# A helical minibinder against biotin carboxyl carrier protein

The landmark of this site is a lysine in the turn between two strands, the residue that carries biotin in the target, the biotin carboxyl carrier protein of bacterial acetyl-CoA carboxylase. The binder is an 80-residue miniprotein with two helices. All structures and binding effects described here come from computation and would have to be confirmed by experiment.

Target sequence: MGQTAAGAAPPDTTGVSAPGGPAPMQQAAGTNGGFDVLAPMVGTFYAAPSPGAPPFVAVGQRVAEGDVLCILEAMKLMNEVASEVSGVIRAVLVTDGSAVEYGQPLFVIDLNSA

Starting binder: SSSSSSSLRRAYRELQKAQKEKQTYFEKIYNEYLRLKNGNGDGDEELDRLEPELRRLYQEFQETFKEARKIFVRLLLARD

A model of the two together, with the target as the first chain:
Amino acid sequence: MGQTAAGAAPPDTTGVSAPGGPAPMQQAAGTNGGFDVLAPMVGTFYAAPSPGAPPFVAVGQRVAEGDVLCILEAMKLMNEVASEVSGVIRAVLVTDGSAVEYGQPLFVIDLNSA
Amino acid sequence: SSSSSSSLRRAYRELQKAQKEKQTYFEKIYNEYLRLKNGNGDGDEELDRLEPELRRLYQEFQETFKEARKIFVRLLLARD
Repeated sequence: MGQTAAGAAPPDTTGVSAPGGPAPMQQAAGTNGGFDVLAPMVGTFYAAPSPGAPPFVAVGQRVAEGDVLCILEAMKLMNEVASEVSGVIRAVLVTDGSAVEYGQPLFVIDLNSA
Repeated sequence: SSSSSSSLRRAYRELQKAQKEKQTYFEKIYNEYLRLKNGNGDGDEELDRLEPELRRLYQEFQETFKEARKIFVRLLLARD
């Protein structure tokens, strides 16, 4: 049962869907790929706790499981999105003030596995 | 042992499906809330009823989402 080549190769992106971006690489998370933090609900993305405040996190910053990464606002409720894993922020995928949909990737975290 | 990974993936998809079905309902109610809020006036009693229900739905969605993501994270971290 040693057929692990799928984990080492791009997931079915060879020639079929190679249009621009390495977006589907998060399926390899847990090894060398990034872990996607997904929006738990529809809302407006805010990278900081208030206007003019510094962002919760920046690319290159180390985060621990449970650290707040952003706020999603809906119906005047501010919902903190916390990291599900420990690691380093690789990318912030949405612009401050943008609307996001349920399940939309917000961040990519490089896993801190030994 | 391969069935345990399939069972977790199935549970994850079932939670996502249930969430998506309720998301459609939530968005419908949320759009109605926005319409009444922006229109002002006649909808005050309906707004009073809608806001707590939308809040509960939003919290329930977050809870269900977190449970599904726990399964996903366990699948990722437990693989060899």

The lysine is target K76, flanked by M75 and L77. Nearby lie a target loop containing P40, M41 and V42, another containing Y102, and a strand running from F35 to L38. Binder helix 1 initially touches Y102, M41, V42 and M75, while helix 2 stretches from M75 across M41 to F35.

Each candidate applies several swaps to the parent, meaning the best design so far. Its swaps carry forward only if it becomes the new parent.

## The surface around target Y102, P40 and K76

Candidate 1 combines Q19E, Q62V and L76V, and is predicted to improve binding. On helix 1, Q19 only grazes target Y102, whereas E19 rests against it and forms a hydrogen bond, a natural pairing of carboxylate and phenol. On helix 2, V62 trades packing against target N79 for faint contact with P40, M41 and N79, and V76 lets go of target A29 and F35. E19 is a plausible source of the gain, but its effect is not isolated. This candidate becomes the parent.

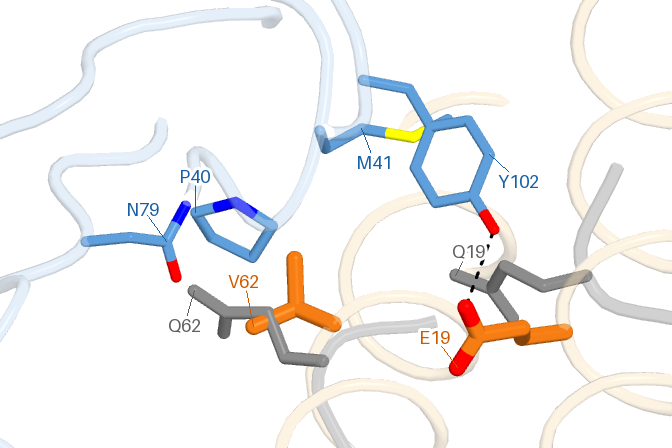
Q62V and Q19E near target P40, M41, N79 and Y102, with old side chains in gray, new ones in orange and target residues in blue. These views use one predicted model apiece and draw its polar contacts as dashes; only those that persist from model to model count as bonds in the text.

Candidate 2 carries S7R, F61L and F65H, and predicted affinity is essentially unchanged. On helix 2, L61 loses the contacts of F61 with target P40, M41 and Y102. F65 covers target L38, A39, P40 and Y102, while H65 keeps only P40. Position 7 stays off the interface. The contacts do not explain why so much packing can be spared.

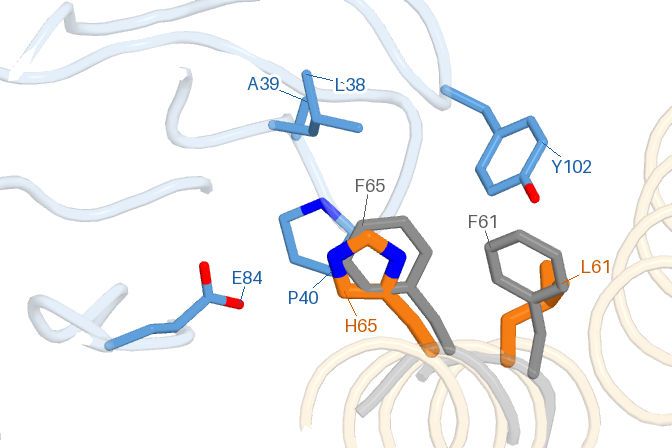
F65H and F61L near target L38, A39, P40 and Y102, with the parent overlaid on the candidate's pose.

With Y33F, R55Q and R79S, candidate 3 ranks about level with the parent. R55 on helix 2 holds a positive charge close to target K76. Neutral Q55 keeps the contact with target L77, packs against M75 and hydrogen-bonds to its backbone, while binder E51 gains a salt bridge to K76. F33 on helix 1 also reaches M75, and loop position 79 remains free. These attractive-looking changes bring no net predicted gain.

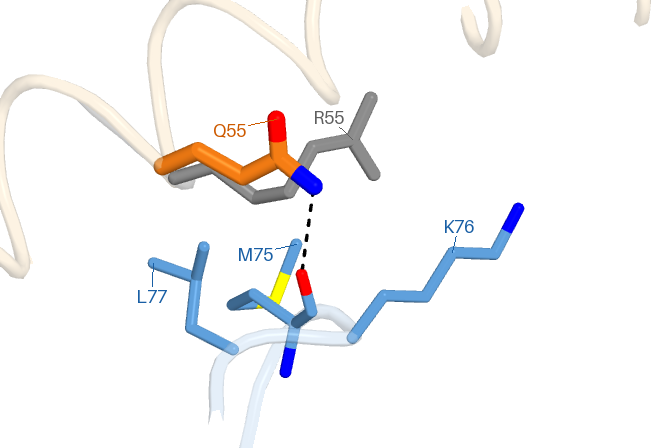
R55Q beside target M75, K76 and L77.

## Helix 2 across the M41 loop and the F35 strand

Candidate 4 introduces Y58I and R69S, and predicted affinity decreases sharply. In the parent, Y58 lies against target M41, A74 and L77 and hydrogen-bonds to the V42 backbone. R69 bonds to the target D36 backbone, lies along L38 and forms a salt bridge with E84. Isoleucine has no hydroxyl, and serine lacks arginine's reach and charge. Either loss could explain why the candidate cannot be placed reliably on the target.

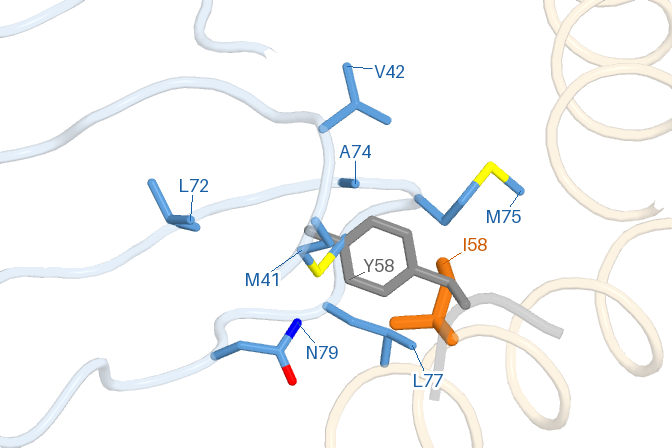
Y58I among target M41, V42, A74, M75, L77 and N79.

K37L and R79S, in candidate 5, leave the modelled interaction about as strong as before. Neither position, on helix 1 and in a loop respectively, holds a lasting target contact before or after, which probably accounts for the result. Binder Y58 picks up a contact with target N79 without evident benefit.

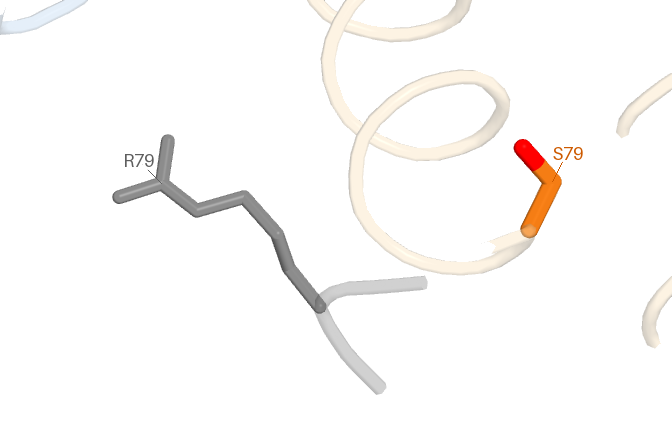
R79S, with the parent overlaid on the candidate's pose and no target residue near enough to draw.

Candidate 6, with R55A, Y58K and F72A, is predicted to impair binding. Its binding geometry is uncertain. The alanines remove side chains that meet target L77 and F35 in the parent, and lysine puts a flexible, charged chain where the Y58 ring lies against nonpolar target residues. Lost hydrophobic packing along helix 2 is a likely cause.

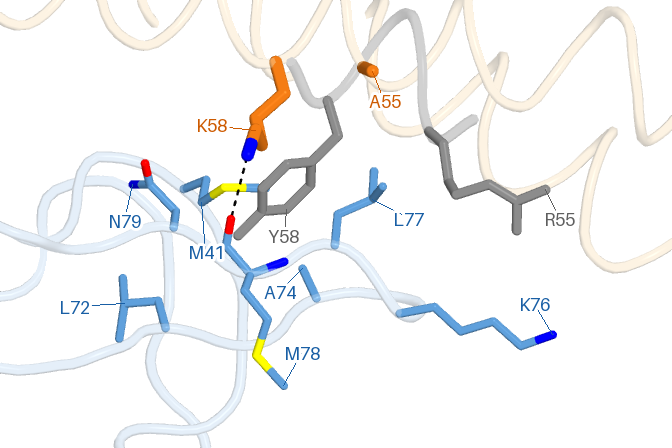
Y58K and R55A near target M41, A74, K76 and L77.

Candidate 7 pairs R55W with F65N and ranks far worse. No dependable arrangement of the complex emerges. Small, polar asparagine may be a poor cover for target L38, A39 and P40, and tryptophan may be too bulky beside L77, but the two effects cannot be separated.

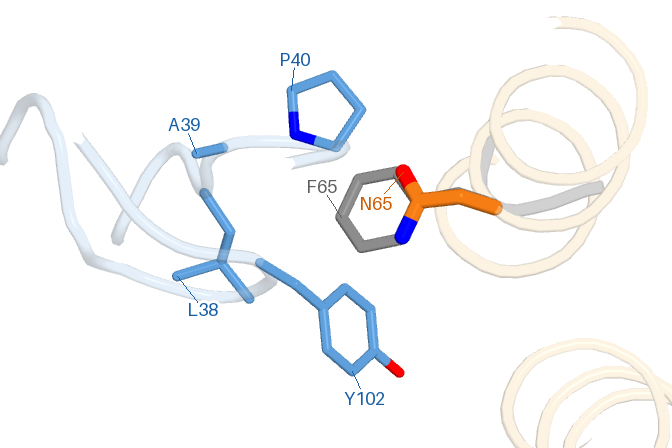
F65N near target L38, A39, P40 and Y102, with the candidate overlaid on the parent's pose.

For candidate 8, which has F61M, V62I and R69H, predicted affinity is much lower. The binder's placement is again unresolved. Histidine is shorter than arginine and mostly neutral, so it is unlikely to link target D36 and E84 in the same way. The swaps at 61 and 62 also reshape the surface facing target P40 and M41 and may contribute.

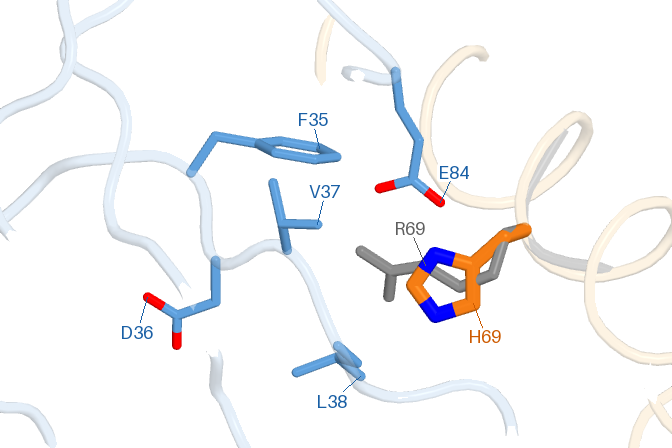
R69H near target F35, D36, L38 and E84, with the candidate overlaid on the parent's pose.

Candidate 9 brings F65Y and V73F, and the modelled interaction gets much weaker. Tyrosine adds a hydroxyl to the ring that covers target L38, A39 and P40, and phenylalanine enlarges a side chain that sits against target F35 and V85. Crowding is a reasonable guess, although there is no trustworthy structure to check it against.

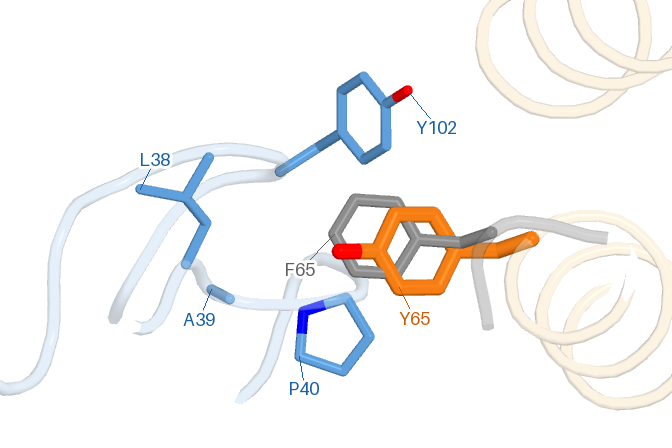
F65Y beside target L38, A39, P40 and Y102.

E19Y, F65L and R69G make up candidate 10, which is predicted to impair binding severely. It has no well-defined position on the target. The swaps replace the carboxylate bonded to target Y102, shrink the cover over P40 and delete the side chain paired with E84. Glycine may also destabilize helix 2.

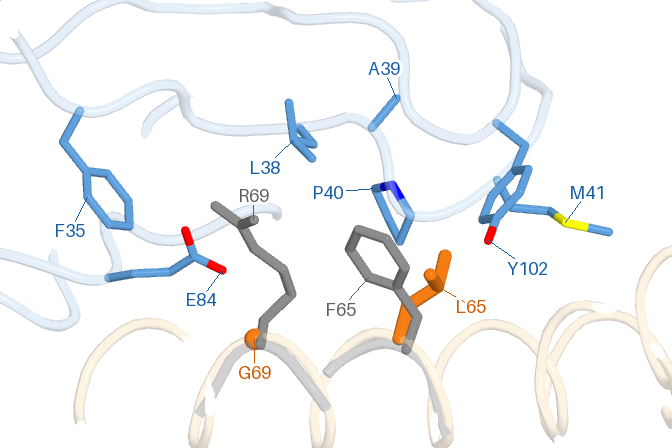
F65L and R69G near target L38, P40, E84 and Y102, with the candidate overlaid on the parent's pose.

In candidate 11, Y58Q, F65I and V73R decrease predicted affinity greatly. The aromatic rings that meet the target's P40 and M41 loop are gone from 58 and 65, and a charge replaces the valine beside target F35 and V85. Each change plausibly spoils a nonpolar fit, but the complex is too uncertain to show new contacts.

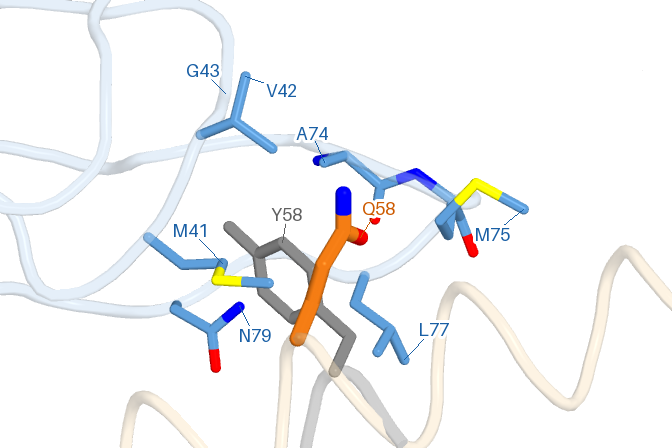
Y58Q near target M41, V42, A74 and L77, with the candidate overlaid on the parent's pose.

## Both helices around target M41, M75 and L77

Candidate 12 contains Q23E and Y58N and ranks worse. N58 still touches target M41 and finds a hydrogen bond to Y102, but it gives up A74, L77 and the bond to the V42 backbone. Helix 1 loses contact too: E23 lacks the packing of Q23 against target Y102, E19 releases that same residue, and F26 leaves target M41. The new hydrogen bond apparently cannot offset these losses.

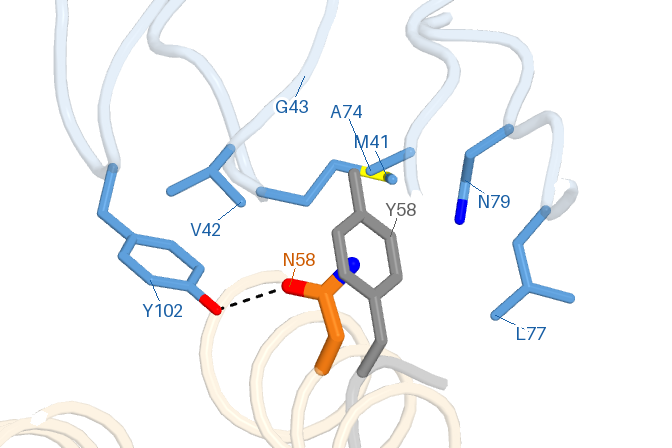
Y58N among target M41, V42, A74, L77 and Y102.

Candidate 13 makes the swaps Q23V, R55M and R79Y, with little change in predicted affinity. V23 keeps the contact with target Y102, and Y79 just brushes target E65. M55 lies against target M75 and L77 and removes the like charge near K76. As with glutamine at 55, relieving that apparent repulsion brings no clear advantage.

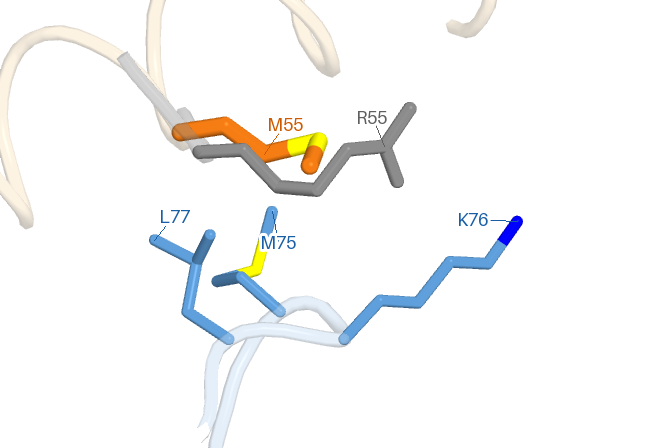
R55M beside target M75, K76 and L77.

With F26Q and Q59H in candidate 14, the modelled interaction gets far weaker. In the parent, F26 on helix 1 contacts target M41, and Q59 on helix 2 contacts target L77. Aromatic rings pack well against methionine, so polar glutamine may suit 26 poorly, though a rigid histidine at 59 could also interfere. The candidate yields no reliable binding mode that could settle the question.

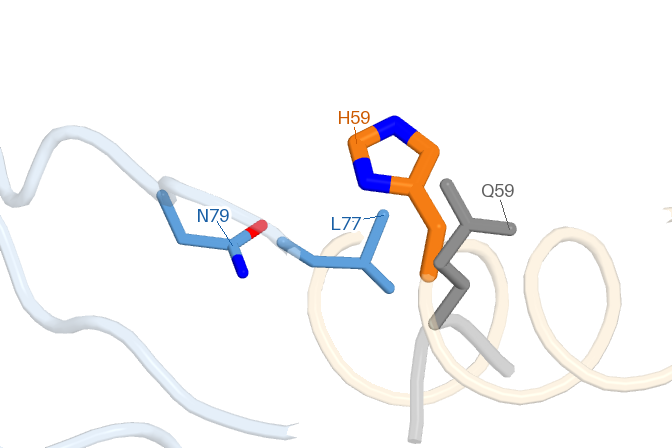
Q59H beside target L77 and N79.

With Y30E and F61V in candidate 15, predicted affinity increases greatly. E30 on helix 1 drops the contact of Y30 with target M75. V61 on helix 2 keeps target M41 but loses P40 and Y102, and binder F65 also leaves Y102. In exchange, binder F26 and Y58 now reach M75, and V62 packs against M41. Removing bulky rings may let their neighbors settle around the target methionines, although neither swap can be credited alone. This candidate becomes the parent.

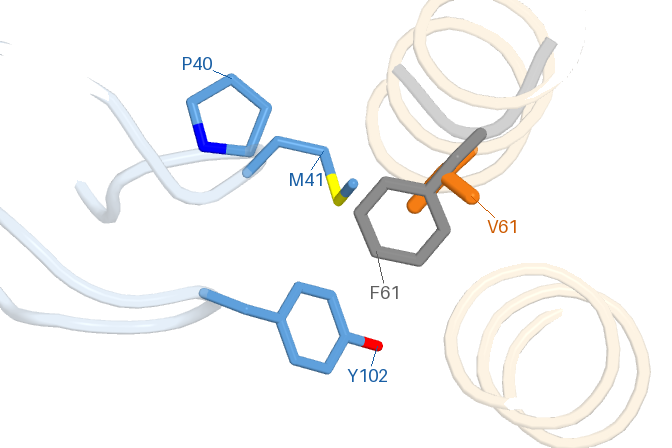
F61V beside target P40, M41 and Y102.

Candidate 16 applies R55N and Y58F, and its predicted affinity is far lower. N55 retains the contact with target L77. F58 packs against target M41, A74, L77 and N79, but loses V42 and M75 and has no hydroxyl to bond to the V42 backbone. The binder shifts, and its L54 leaves M75 as well. This suggests that the hydroxyl helps position helix 2, though R55N may share in the effect.

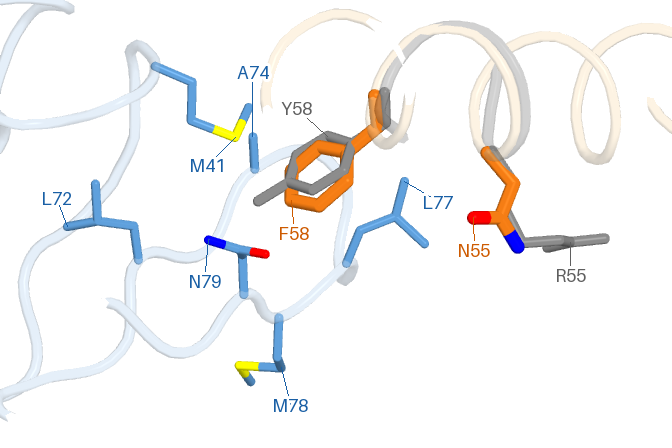
Y58F and R55N near target M41, A74, L77 and N79, with the parent overlaid on the candidate's pose.

## Helix 1 and the rim of the interface

Candidate 17, carrying Q23V and E27L, ranks about the same as the parent. Valine touches target Y102 as glutamine does, which suggests that this contact needs no amide, and position 27 stays clear of the target. Binder F65 regains Y102, while F26 loses target M75 and V62 loses M41, changes that may roughly cancel.

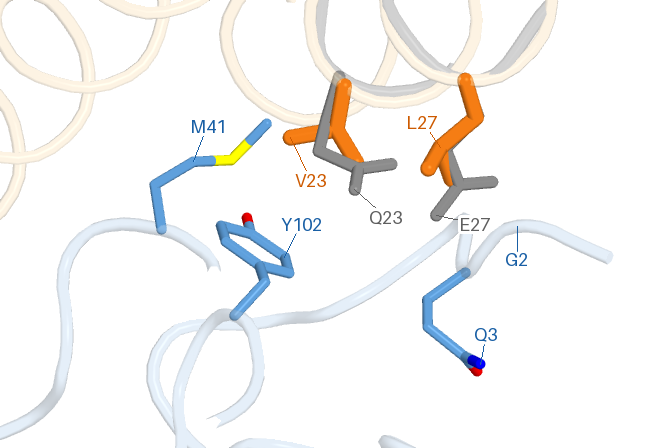
Q23V and E27L near target G2, Q3, M41 and Y102, with the parent overlaid on the candidate's pose.

Candidate 18 combines N31E, D42E and L47V, and predicted affinity holds about steady. These binder positions lie in helix 1, the connecting loop and helix 2. None engages the target with either side chain, which is consistent with the outcome.

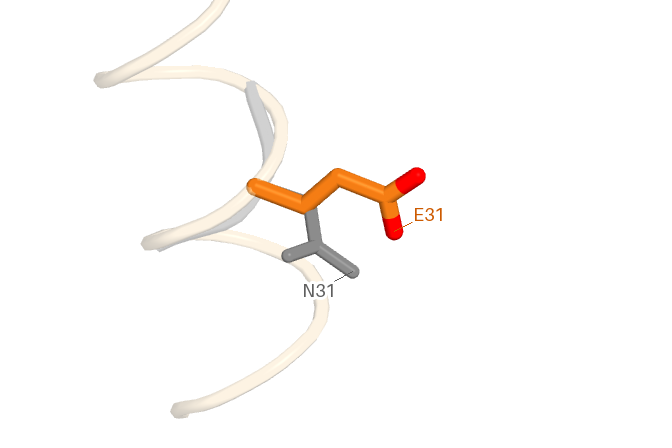
N31E, with the parent overlaid on the candidate's pose and no target residue near enough to draw.

## The interface as a whole

The best design is candidate 15, which carries Q19E, Y30E, F61V, Q62V and L76V relative to the start. It ranks far better than the starting binder, and its interface is predicted with confidence. That model also shows a hydrogen bond from binder Q59 to target N79 and a salt bridge from binder R79 to target E65.

Final binder: SSSSSSSLRRAYRELQKAEKEKQTYFEKIENEYLRLKNGNGDGDEELDRLEPELRRLYQEVVETFKEARKIFVRLVLARD

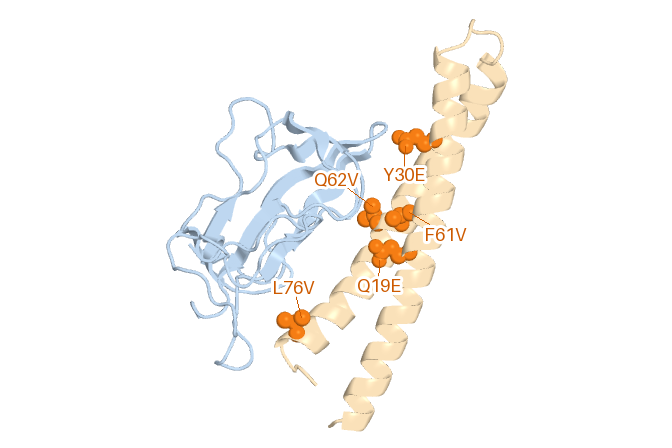
The final complex, with the target in pale blue, the binder in pale orange and side chains that differ from the start as orange spheres.

The predictions favor a tyrosine at binder position 58, with its ring among target M41, A74, M75 and L77 and its hydroxyl bonded to the V42 backbone. They also favor an arginine at 69, long enough to reach the target D36 backbone and charged to pair with E84. Every candidate that replaces either residue ranks worse, although always alongside other swaps.

Around these anchors, the favored binder offers a compact nonpolar surface: F26 against target M41 and M75, L54 against M75, small valines at 61 and 62 against M41, F65 over L38 to P40, and F72 and V73 against F35. The gain with V61 comes together with E30, and the gain with V62 together with V76 and with E19, which hydrogen-bonds to target Y102. There is more latitude at binder positions 23, 55 and 79, where valine at 23, glutamine or methionine at 55, and serine or tyrosine at 79 all appear in candidates that match their parent.

The predictions argue against removing the ring or hydroxyl at 58 and against shortening or neutralizing 69. More tentatively, they disfavor a polar residue at 26 and a bulky or charged one at 73. Position 65 tolerates histidine alongside F61L, but every other replacement tried there belongs to a candidate with far lower predicted affinity, so phenylalanine remains the safer choice.